User: Which surface of the target does this binder cover? The target is a four helix bundle protein from bacteria, and the binder is a nanobody. Both chains are numbered sequentially as shown.
Target: MQGGYKDLIVWQKAKGFCVNIYKLTELFPDSEKFGLISQLRRASVSIPSNIAEGSKRNTTKDQKQFYAIAYGSGAEIETQLEISKELFSSLRLNIENLENDLVEIMKMLNKLRTTN
Starting binder: QVQLVESGGSLVQPGGSLRLSCAASGRTSSIYAMGWFRQAPGKEREFVAAIIWDSGYTNYADSAKGRFTLSRDNTKNTVYLQMNSLKPDDTAVYYCAAPGLGLRISDANNAAYWGQGTQVTVSS

The predicted pose of the binder on its target:
């Protein structure tokens, strides 16, 4: 194993973030199973998945396209977490911790998608 | 800022063992990974091993695999490099490193913080 995408700090953090989104959404009401639960989980899986796919591409242009997709999924989650804080105030501190992790992931993704 | 302090470098015989440590202090919340590089006289600094802090994922240079083990103590912001079966080729100054916004743990160009180094000498 030559490391590949697993050597990328942002991939490791995005994978951990995705796991934490799954744990958070287990606390959401069942009425959100096909709403916020499904949307957050799908978007959070998209981040590490597109980082890994981008790292396997042959050209910088192709790589950055996948990193941009991961970045867009992060922005989607930012909105969904803001909505979730207003709907589920008892989870506010849990959600804010994840928002802080996401800020750092987004900084790293921005660097990957813009650096030549 | 972050400060890294290495310790444990020494003179050892071939086949011997040595344990290096690196303690991080200061603004350690900006540390996402820590690792070791080494530089032998007249050579470029090369990757030895690194660990990603939150996940525990480790990567080793080919020259270290099977002989060196990296571990961490989260409560002390410290990583340890256990070096076994040491060879004269392992003689170098060993540097602890941490990326700031670094993207890849094995690339020295991604390191934002370096320690001062600790000398390891393997000689009979």
């Amino acid at each position: 194993m030559q490391g590949g995408y697993k050597d990328l700090i942002v991939w490791q953090k995005a994978k951990g973030f995705c796991v934490n989104i799954y744990k958070l959404t287990e606390l959401f009401p069942d009425s959100e199973k096909f709403g916020l639960i499904s949307q957050l989980r799908r978007a959070s899986v998209s981040i590490p998945s597109n980082i890994a796919e981008g790292s396997k591409r042959n050209t910088t242009k192709d790589q950055k396209q996948f990193y941009a997709i991961a970045y867009g999924s992060g922005a989607e989650i930012e909105t969904q977490l803001e909505i979730s804080k207003e709907l589920f105030s008892s989870l506010r501190l849990n959600i804010e911790n994840l928002e802080n992790d996401l800020v750092e992931i987004m900084k790293m993704l921005n660097k990957l998608r813009t650096t030549n | 800022q972050v400060q890294l302090v290495e310790s444990g470098g020494s003179l050892v015989q071939p086949g011997g063992s040595l344990r290096l440590s690196c303690a991080a202090s200061g603004r350690t919340s900006s540390i996402y990974a820590m690792g070791w590089f080494r530089q032998a006289p007249g050579k470029e600094r090369e990757f030895v091993a690194a660990i990603i802090w939150d996940s525990g994922y480790t990567n080793y240079a080919d020259s270290a695999k099977g002989r060196f083990t990296l571990s961490r103590d989260n409560t002390k912001n410290t990583v340890y490099l256990q070096m076994n079966s040491l060879k004269p080729d392992d003689t170098a100054v060993y540097y602890c490193a941490a990326p700031g916004l670094g993207l890849r743990i094995s690339d020295a160009n991604n390191a934002a913080y370096w320690g001062q180094g600790t000398q390891v000498t393997v000689s009979s």

Reply: It covers a mixed patch. The target's first residues, from Gln2 to Lys13, supply most of it, and Met108 and Lys111 add an edge from a helix near the other end of the chain. Ile9, Leu8 and Met108 are greasy, Lys6, Lys13 and Lys111 are positive, and Asp7 is negative. The binder meets this patch with all three of its variable loops, CDR1, CDR2 and CDR3. Everything here, structures and binding effects alike, is computed by a model; nothing is measured.

User: The starting binder is our first parent. After p.Tyr32Gly and p.Leu103Ile, how well does it bind?

Reply: Probably less well than before, so the parent stays. In CDR1, Tyr32 lies against target Ile9, Lys13 and Met108 and hydrogen-bonds to Glu104. In CDR3, Leu103 pairs backbone to backbone with Ile9 and touches Lys111. The model finds no reliable placement for either new residue. Glycine has no side chain to replace the tyrosine's contacts, which may matter, but the pair can't be separated.

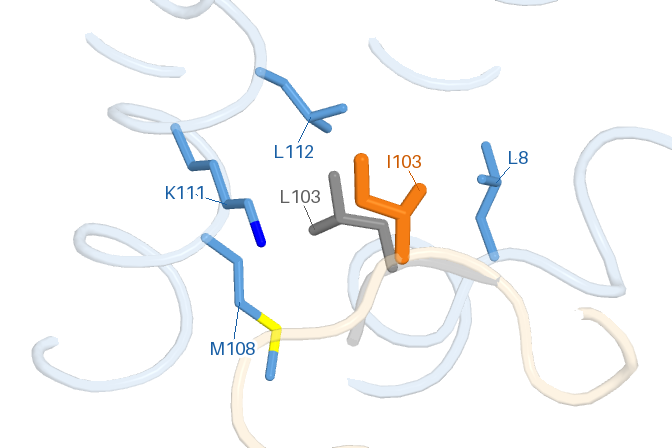
p.Leu103Ile near target Leu8, Met108, Lys111 and Leu112, with the old side chain gray, the new one orange and the target's residues blue. These views use one predicted model apiece and draw its polar contacts as dashes; only those that persist from model to model count as bonds in the text.

User: Does the pair p.Ile52His and p.Arg104Tyr cost us anything in binding to the target?

Reply: Yes, some binding is predicted to be lost, and the parent is unchanged. Ile52, in CDR2, rests on target Gln12. Arg104, in CDR3, hydrogen-bonds to the backbone of Gly4 and lies along Asp7 and Leu8. Neither replacement is placed with confidence. Both swaps change the chemistry, greasy to polar and charged to uncharged, and this round can't say which one hurts.

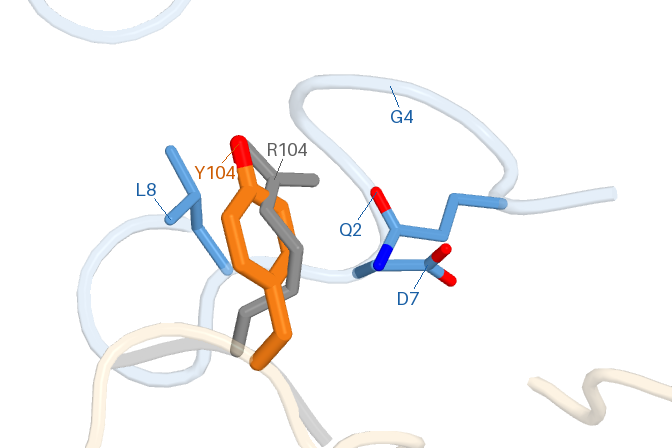
p.Arg104Tyr near target Gln2, Gly4, Asp7 and Leu8.

User: Is p.Tyr32Trp a gain-of-affinity substitution?

Reply: No, predicted affinity falls, and the parent stays. This is the CDR1 residue that touches Ile9, Lys13 and Met108 and hydrogen-bonds to Glu104. Tryptophan is also aromatic, but it is larger, and the model can't settle where it goes. The extra bulk may be hard to fit here.

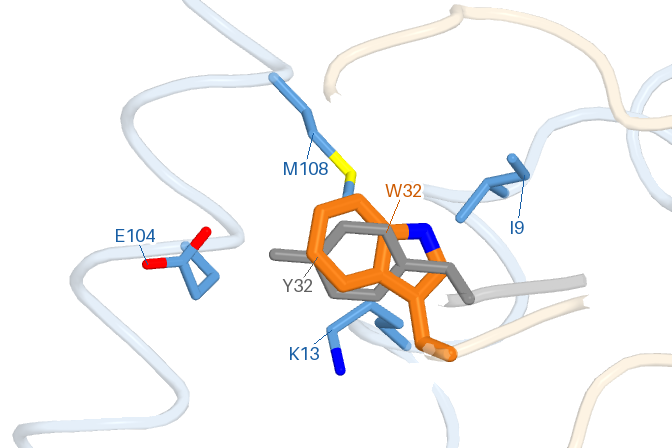
p.Tyr32Trp near target Ile9, Lys13, Glu104 and Met108.

User: After p.Asp54Val and p.Ala112Asp, how well does this binder bind?

Reply: Probably better than before, so this design becomes the parent. Asp54, in CDR2, makes a salt bridge with target Lys13. Val54 gives that up and rests against Gln12 and Lys13 instead. Residue 112, in CDR3, has no steady target contact before or after. Nearby, Ser55 gains contact with Gln12, while Tyr32 swaps its hydrogen bond to Glu104 for simple packing. Greasy contact may serve position 54 as well as charge does, but the gain belongs to the pair.

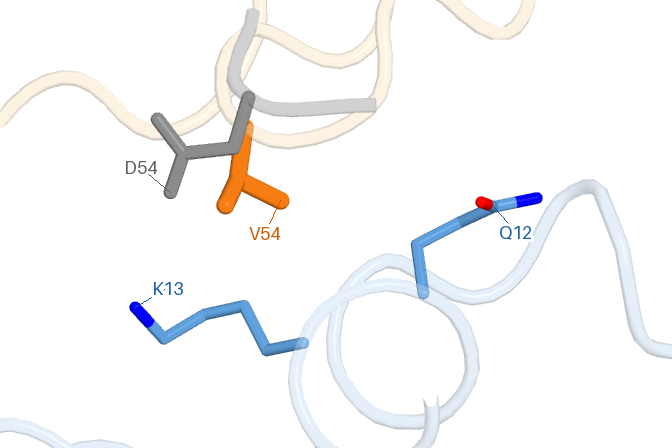
p.Asp54Val near target Gln12 and Lys13.

User: Does p.Arg104Tyr, now on its own, cost us anything in binding to the target?

Reply: Yes, the model predicts weaker binding, and the parent stays. In this parent, Arg104 hydrogen-bonds to the backbone of target Gly4 and rests on Leu8. Tyr104 lies against Asp7 and Leu8 but loses the bond to Gly4. With no other mutation involved, that lost polar contact is a plausible reason.

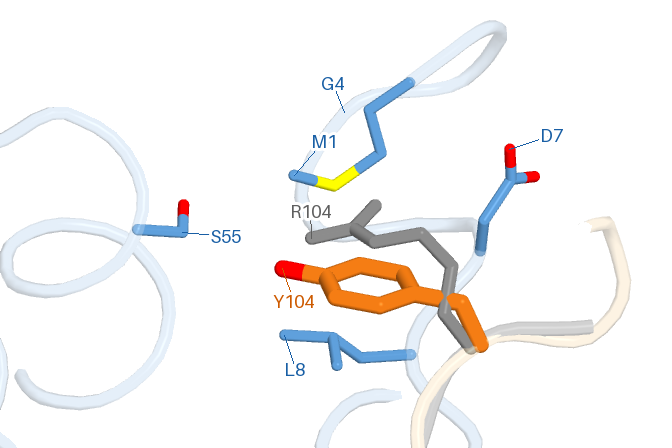
p.Arg104Tyr near target Met1, Gly4, Asp7 and Leu8, with the binder's own Ser55.

User: Is p.Pro99Phe a gain-of-affinity substitution?

Reply: Yes, affinity is predicted to improve, and Phe99 joins the parent. The contacts at this CDR3 position don't explain it: Pro99 packs against target Ile9, whereas Phe99 only grazes it. Elsewhere, binder Ser106 gains a hydrogen bond to Asp7, which may help, while Leu103 loses its contact with Leu112.

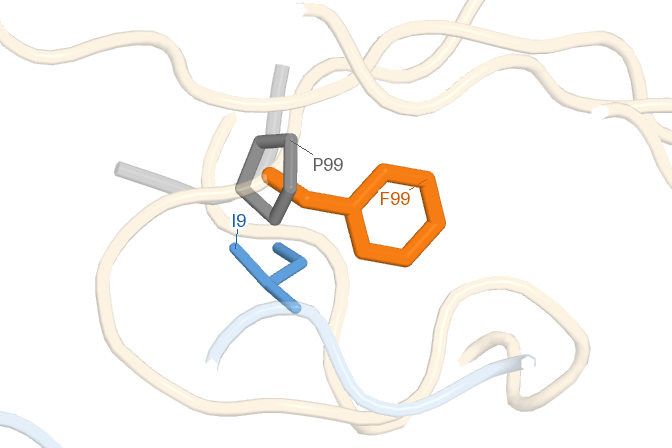
p.Pro99Phe near target Ile9.

User: After p.Tyr57His, p.Gly100Phe and p.Leu103Val together, how well does this binder bind?

Reply: Probably far less well than before, so the parent is kept. Tyr57, in CDR2, spans target Lys6, Asp7 and Gln12 and hydrogen-bonds to Asp7. In CDR3, Gly100 only brushes Ile9, while Leu103 pairs with Ile9 through its backbone and touches Lys111. None of the three replacements is placed reliably. Phenylalanine is far bulkier than glycine and may disturb the loop, but the loss can't be pinned on any one of them.

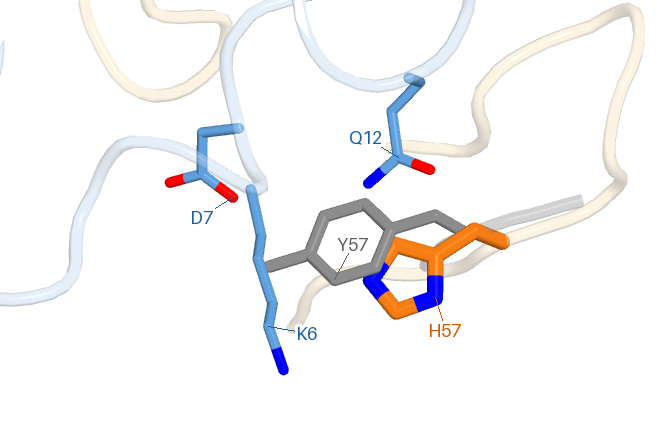
p.Tyr57His, laid onto the earlier design's pose, near target Lys6, Asp7 and Gln12.

User: Does p.Tyr32Glu cost us anything in binding to the target?

Reply: No, it is predicted to gain binding, and Glu32 enters the parent. Tyr32 touches target Ile9 and Met108 and hydrogen-bonds to Glu104. Glu32 keeps the two greasy contacts and adds a salt bridge with Lys13, though it also brings a second negative charge close to Glu104. The attraction to lysine may outweigh that repulsion. Phe99 now packs on Ile9 as well, and Leu103 regains Leu112.

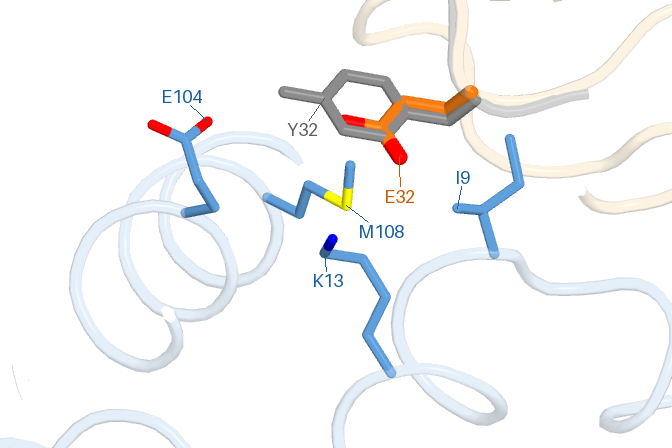
p.Tyr32Glu near target Ile9, Lys13, Glu104 and Met108.

User: Are p.Trp53Phe and p.Leu103Gly, made together, gain-of-affinity substitutions?

Reply: Yes, as a pair they are predicted to improve affinity, and both are carried forward. Residue 53, in CDR2, has no steady target contact in either form. In CDR3, Leu103 pairs with the backbone of target Ile9 and covers Met108, Lys111 and Leu112. Gly103 keeps the backbone pairing and drops the rest, while Arg104 gains contact with Asp7. The contacts don't account for the gain, but they suggest that the backbone at 103 matters more than the side chain.

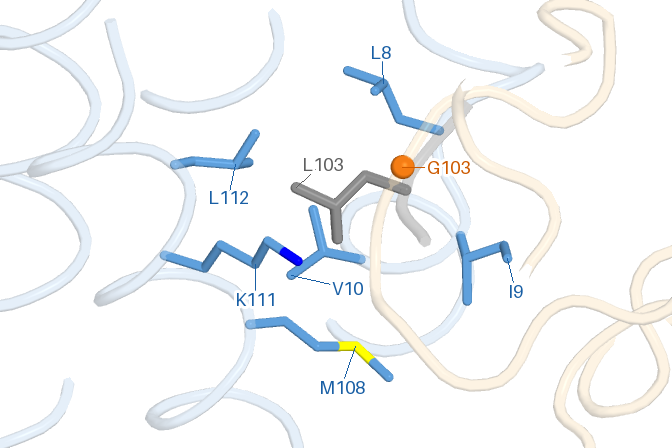
p.Leu103Gly near target Leu8, Ile9, Val10, Met108, Lys111 and Leu112.

User: After p.Ser55Thr and p.Ile105His, how well does this binder bind?

Reply: Probably far less well than before, and the parent stands. Ser55, in CDR2, hydrogen-bonds to target Gln12 and rests on it. Ile105, in CDR3, pairs with the backbone of Asp7 and packs against Asp7 and Ile9. Both contact sets become uncertain. Histidine is more polar than isoleucine and may suit the surface beside Ile9 less well, but threonine's share of the loss is unknown.

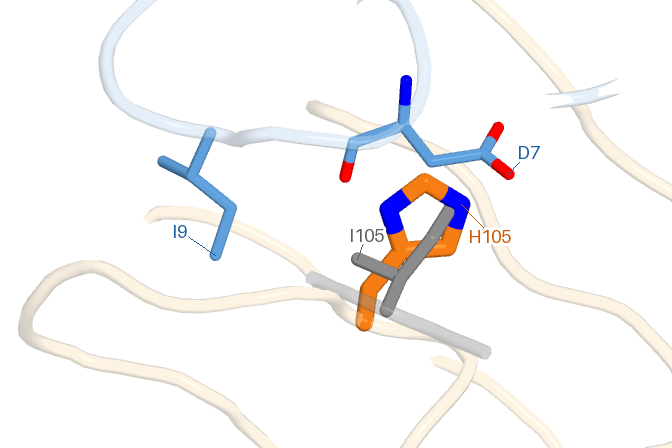
p.Ile105His near target Asp7 and Ile9.

User: Does p.Ile52His by itself cost us anything in binding to the target?

Reply: Yes, binding is predicted to weaken, so Ile52 stays in the parent. Both isoleucine and histidine lie against target Ile9 and Gln12, so the contact list at this CDR2 position is unchanged. Around it, Ala33 lets go of Ile9 and Val54 of Gln12, although the backbones of Ile105 and Ser106 gain hydrogen bonds to Asp7. A polar ring is probably a poorer partner for Ile9 than a greasy side chain.

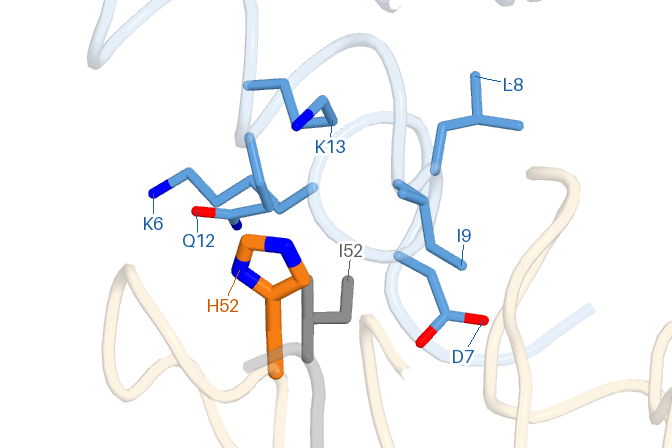
p.Ile52His near target Lys6, Asp7, Leu8, Ile9, Gln12 and Lys13.

User: Is p.Tyr57Arg a gain-of-affinity substitution?

Reply: No, affinity is predicted to drop sharply, and the parent keeps Tyr57. The tyrosine covers target Lys6, Asp7 and Gln12 and hydrogen-bonds to Asp7. Arg57 forms a salt bridge with Asp7 and still touches Gln12, but it no longer packs on Lys6. Arg104 and Ser106 also lose contacts with Asp7. One salt bridge apparently doesn't make up for the tyrosine's broad aromatic contact.

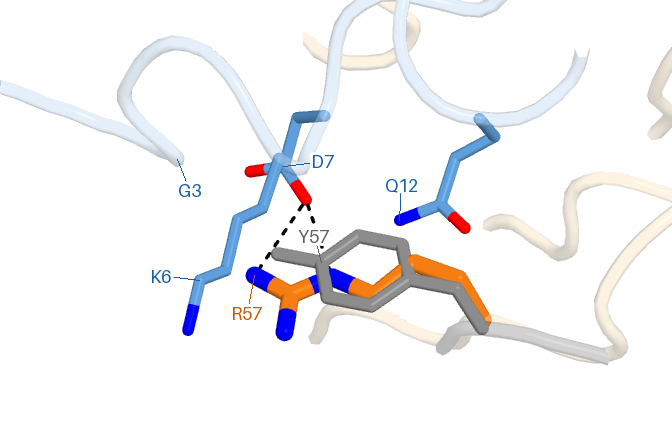
p.Tyr57Arg near target Gly3, Lys6, Asp7 and Gln12.

User: After p.Tyr57Ser, p.Arg104Glu and p.Ser106Arg, how well does this binder bind?

Reply: Probably far less well than before, and the parent holds. Tyr57 makes the broad contact just described. In CDR3, Arg104 bonds to the backbone of target Gly4 and lies on Met1, Asp7 and Leu8, while Ser106 hydrogen-bonds to Asp7. All three replacements are left without a dependable position. Glu104 would put a negative charge where arginine sits beside Asp7, a likely handicap, though the three effects can't be divided.

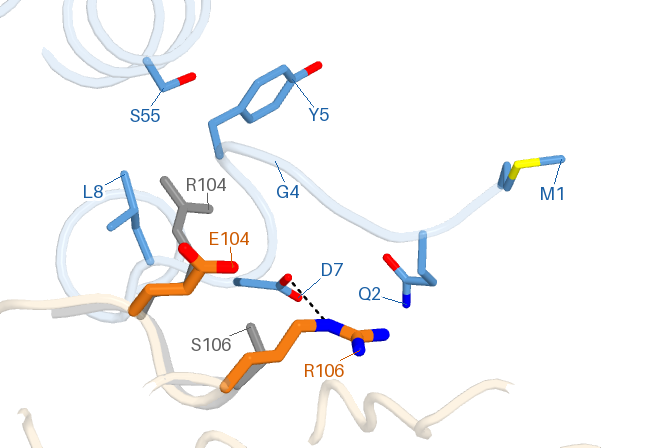
p.Arg104Glu and p.Ser106Arg near target Met1, Gln2, Gly4, Tyr5, Asp7 and Leu8, with the binder's own Ser55.

User: Does the pair p.Tyr57Phe and p.Arg104Asn cost us anything in binding to the target?

Reply: No clear cost; predicted binding roughly holds. With no improvement either, the parent stays. Phe57 still covers target Lys6, Asp7 and Gln12 but lacks the hydrogen bond to Asp7. Asn104 touches only Leu8, without arginine's bond to Gly4, and Asn59 no longer packs on Asp7. The retained aromatic ring may explain why so little changes, but one mutation could be masking the other.

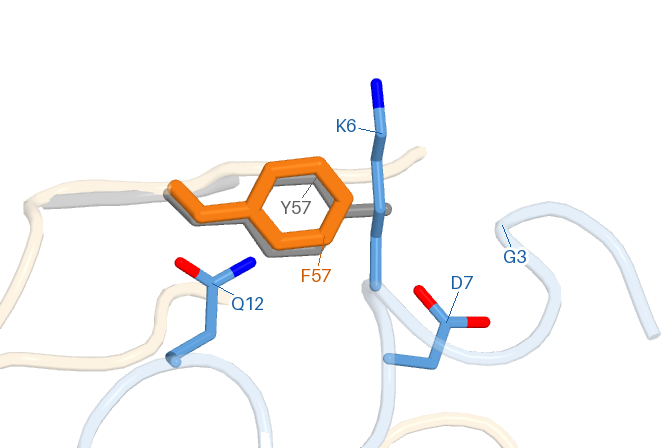
p.Tyr57Phe near target Gly3, Lys6, Asp7 and Gln12.

User: Are p.Glu32Leu, p.Leu101Arg and p.Asn110Asp, made together, gain-of-affinity substitutions?

Reply: Yes, the trio is predicted to improve affinity, and this design becomes the parent. Leu32 keeps its contact with target Ile9 but loses the salt bridge with Lys13, along with the unfavorable closeness to Glu104. In CDR3, Leu101 packs on Lys111, while Arg101 sets a positive charge near that same lysine. Residue 110, also in CDR3, has no steady target contact in either form. Relief from the repulsion at Glu104 may help, but the contacts as a whole don't explain the gain.

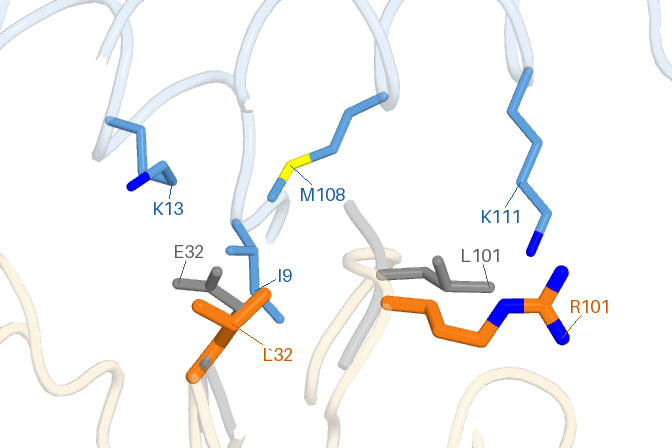
p.Glu32Leu and p.Leu101Arg near target Ile9, Lys13, Met108 and Lys111.

User: After p.Ala33Trp and p.Arg104Ile, how well does this binder bind?

Reply: Probably far less well than before, so the parent remains. Ala33, in CDR1, sits against target Ile9, and Arg104 bonds to the backbone of Gly4 while resting on Asp7 and Leu8. Neither new side chain has a trustworthy placement. Tryptophan is much larger than alanine and may not fit against Ile9, but losing the arginine could contribute just as well.

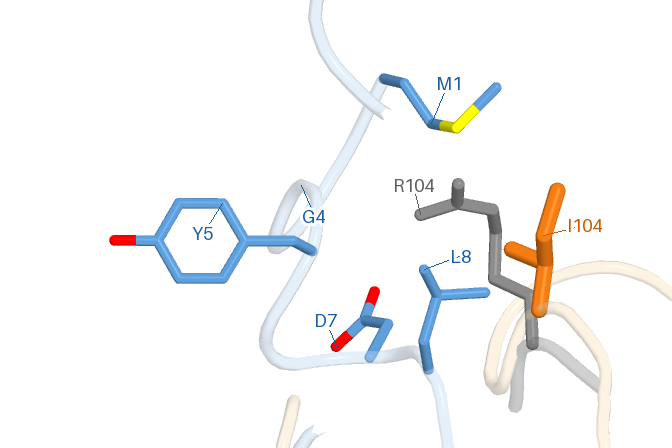
p.Arg104Ile, laid onto the earlier design's pose, near target Met1, Gly4, Tyr5, Asp7 and Leu8.

User: Does p.Val54Glu cost us anything in binding to the target?

Reply: No real cost; binding is predicted to stay about level, and the parent keeps Val54. The valine rests on target Gln12 and Lys13. Glu54 replaces that packing with a salt bridge to Lys13, and Ala33 loses its contact with Ile9. Attraction between opposite charges probably offsets the greasy contact that is given up.

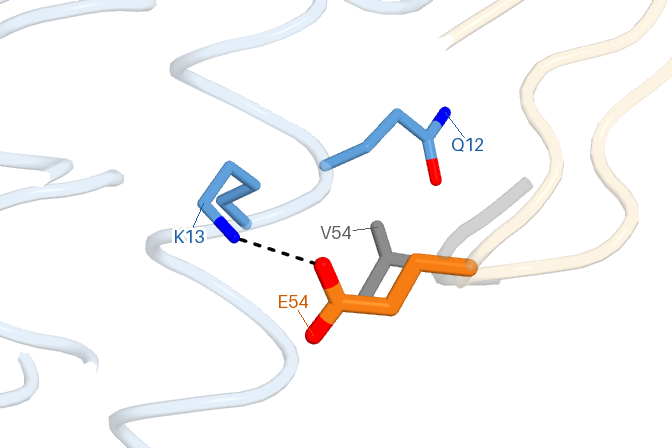
p.Val54Glu near target Gln12 and Lys13.

User: Are p.Ile52Trp, p.Val54Tyr and p.Gly102Lys, made together, gain-of-affinity substitutions?

Reply: No, predicted affinity falls steeply, and the parent is unchanged. In CDR2, Ile52 packs on target Ile9 and Gln12, and Val54 on Gln12 and Lys13. In CDR3, Gly102 just grazes Ile9 and Met108. The model is unsure of all three new positions. Two large aromatic side chains may crowd a space that suits smaller ones, though the lysine could also be to blame.

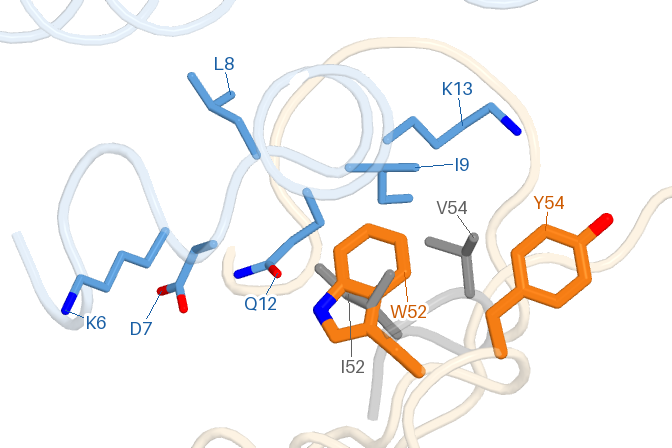
p.Ile52Trp and p.Val54Tyr, laid onto the earlier design's pose, near target Lys6, Asp7, Leu8, Ile9, Gln12 and Lys13.

User: That is the last round. Which design stands as the best?

Reply: The parent carrying Leu32, Phe53, Val54, Phe99, Arg101, Gly103, Asp110 and Asp112. It is predicted to bind far better than the starting binder, with a confidently modelled interface. Whether it binds in reality is unknown.
Best binder: QVQLVESGGSLVQPGGSLRLSCAASGRTSSILAMGWFRQAPGKEREFVAAIIFVSGYTNYADSAKGRFTLSRDNTKNTVYLQMNSLKPDDTAVYYCAAFGRGGRISDANDADYWGQGTQVTVSS

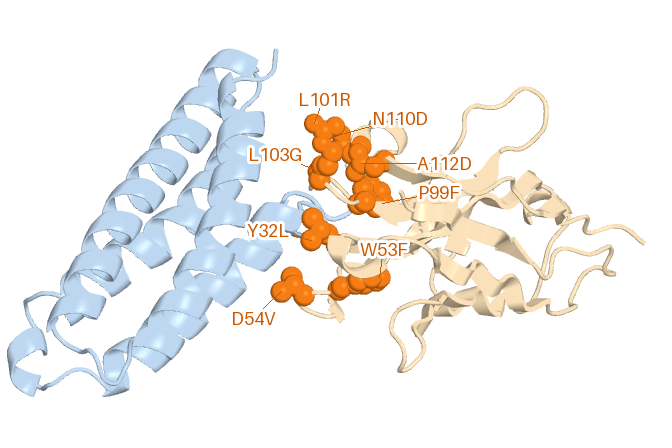
The whole complex, with the target pale blue, the binder pale orange and the side chains that differ from the starting binder shown as orange spheres.

User: So what does this target want from a binder?

Reply: The predictions favor a broad aromatic side chain at 57, lying across target Lys6, Asp7 and Gln12. Tyrosine is the safest choice: arginine alone does badly, and histidine and serine appear only in losing groups. Phenylalanine looks tolerable, though it was tried only alongside Asn104.

At 104, they favor arginine, which reaches the backbone of Gly4; tyrosine alone is worse. Asparagine holds level only beside Phe57, so that evidence is weaker.

Facing Ile9, they favor a greasy residue at 52, where histidine alone loses ground. Ile105 and the small Ala33 also look worth keeping, but their replacements were tested only in combinations. Phe99 helps on its own, for reasons the contacts leave open.

Some positions are more flexible. At 32, both glutamate and leucine appear in improved designs, while tryptophan alone does worse. At 54, valine and glutamate come out about even, one by packing and the other by pairing with Lys13. At 103, glycine suffices in an improved pair, so the backbone pairing with Ile9 seems to be what counts.

What to avoid is trading the aromatic ring at 57 for a single charge, or giving up Arg104's hold on Gly4. Extra bulk at 33, 52, 54 or 100 is also suspect, though there each warning comes from mutations made together.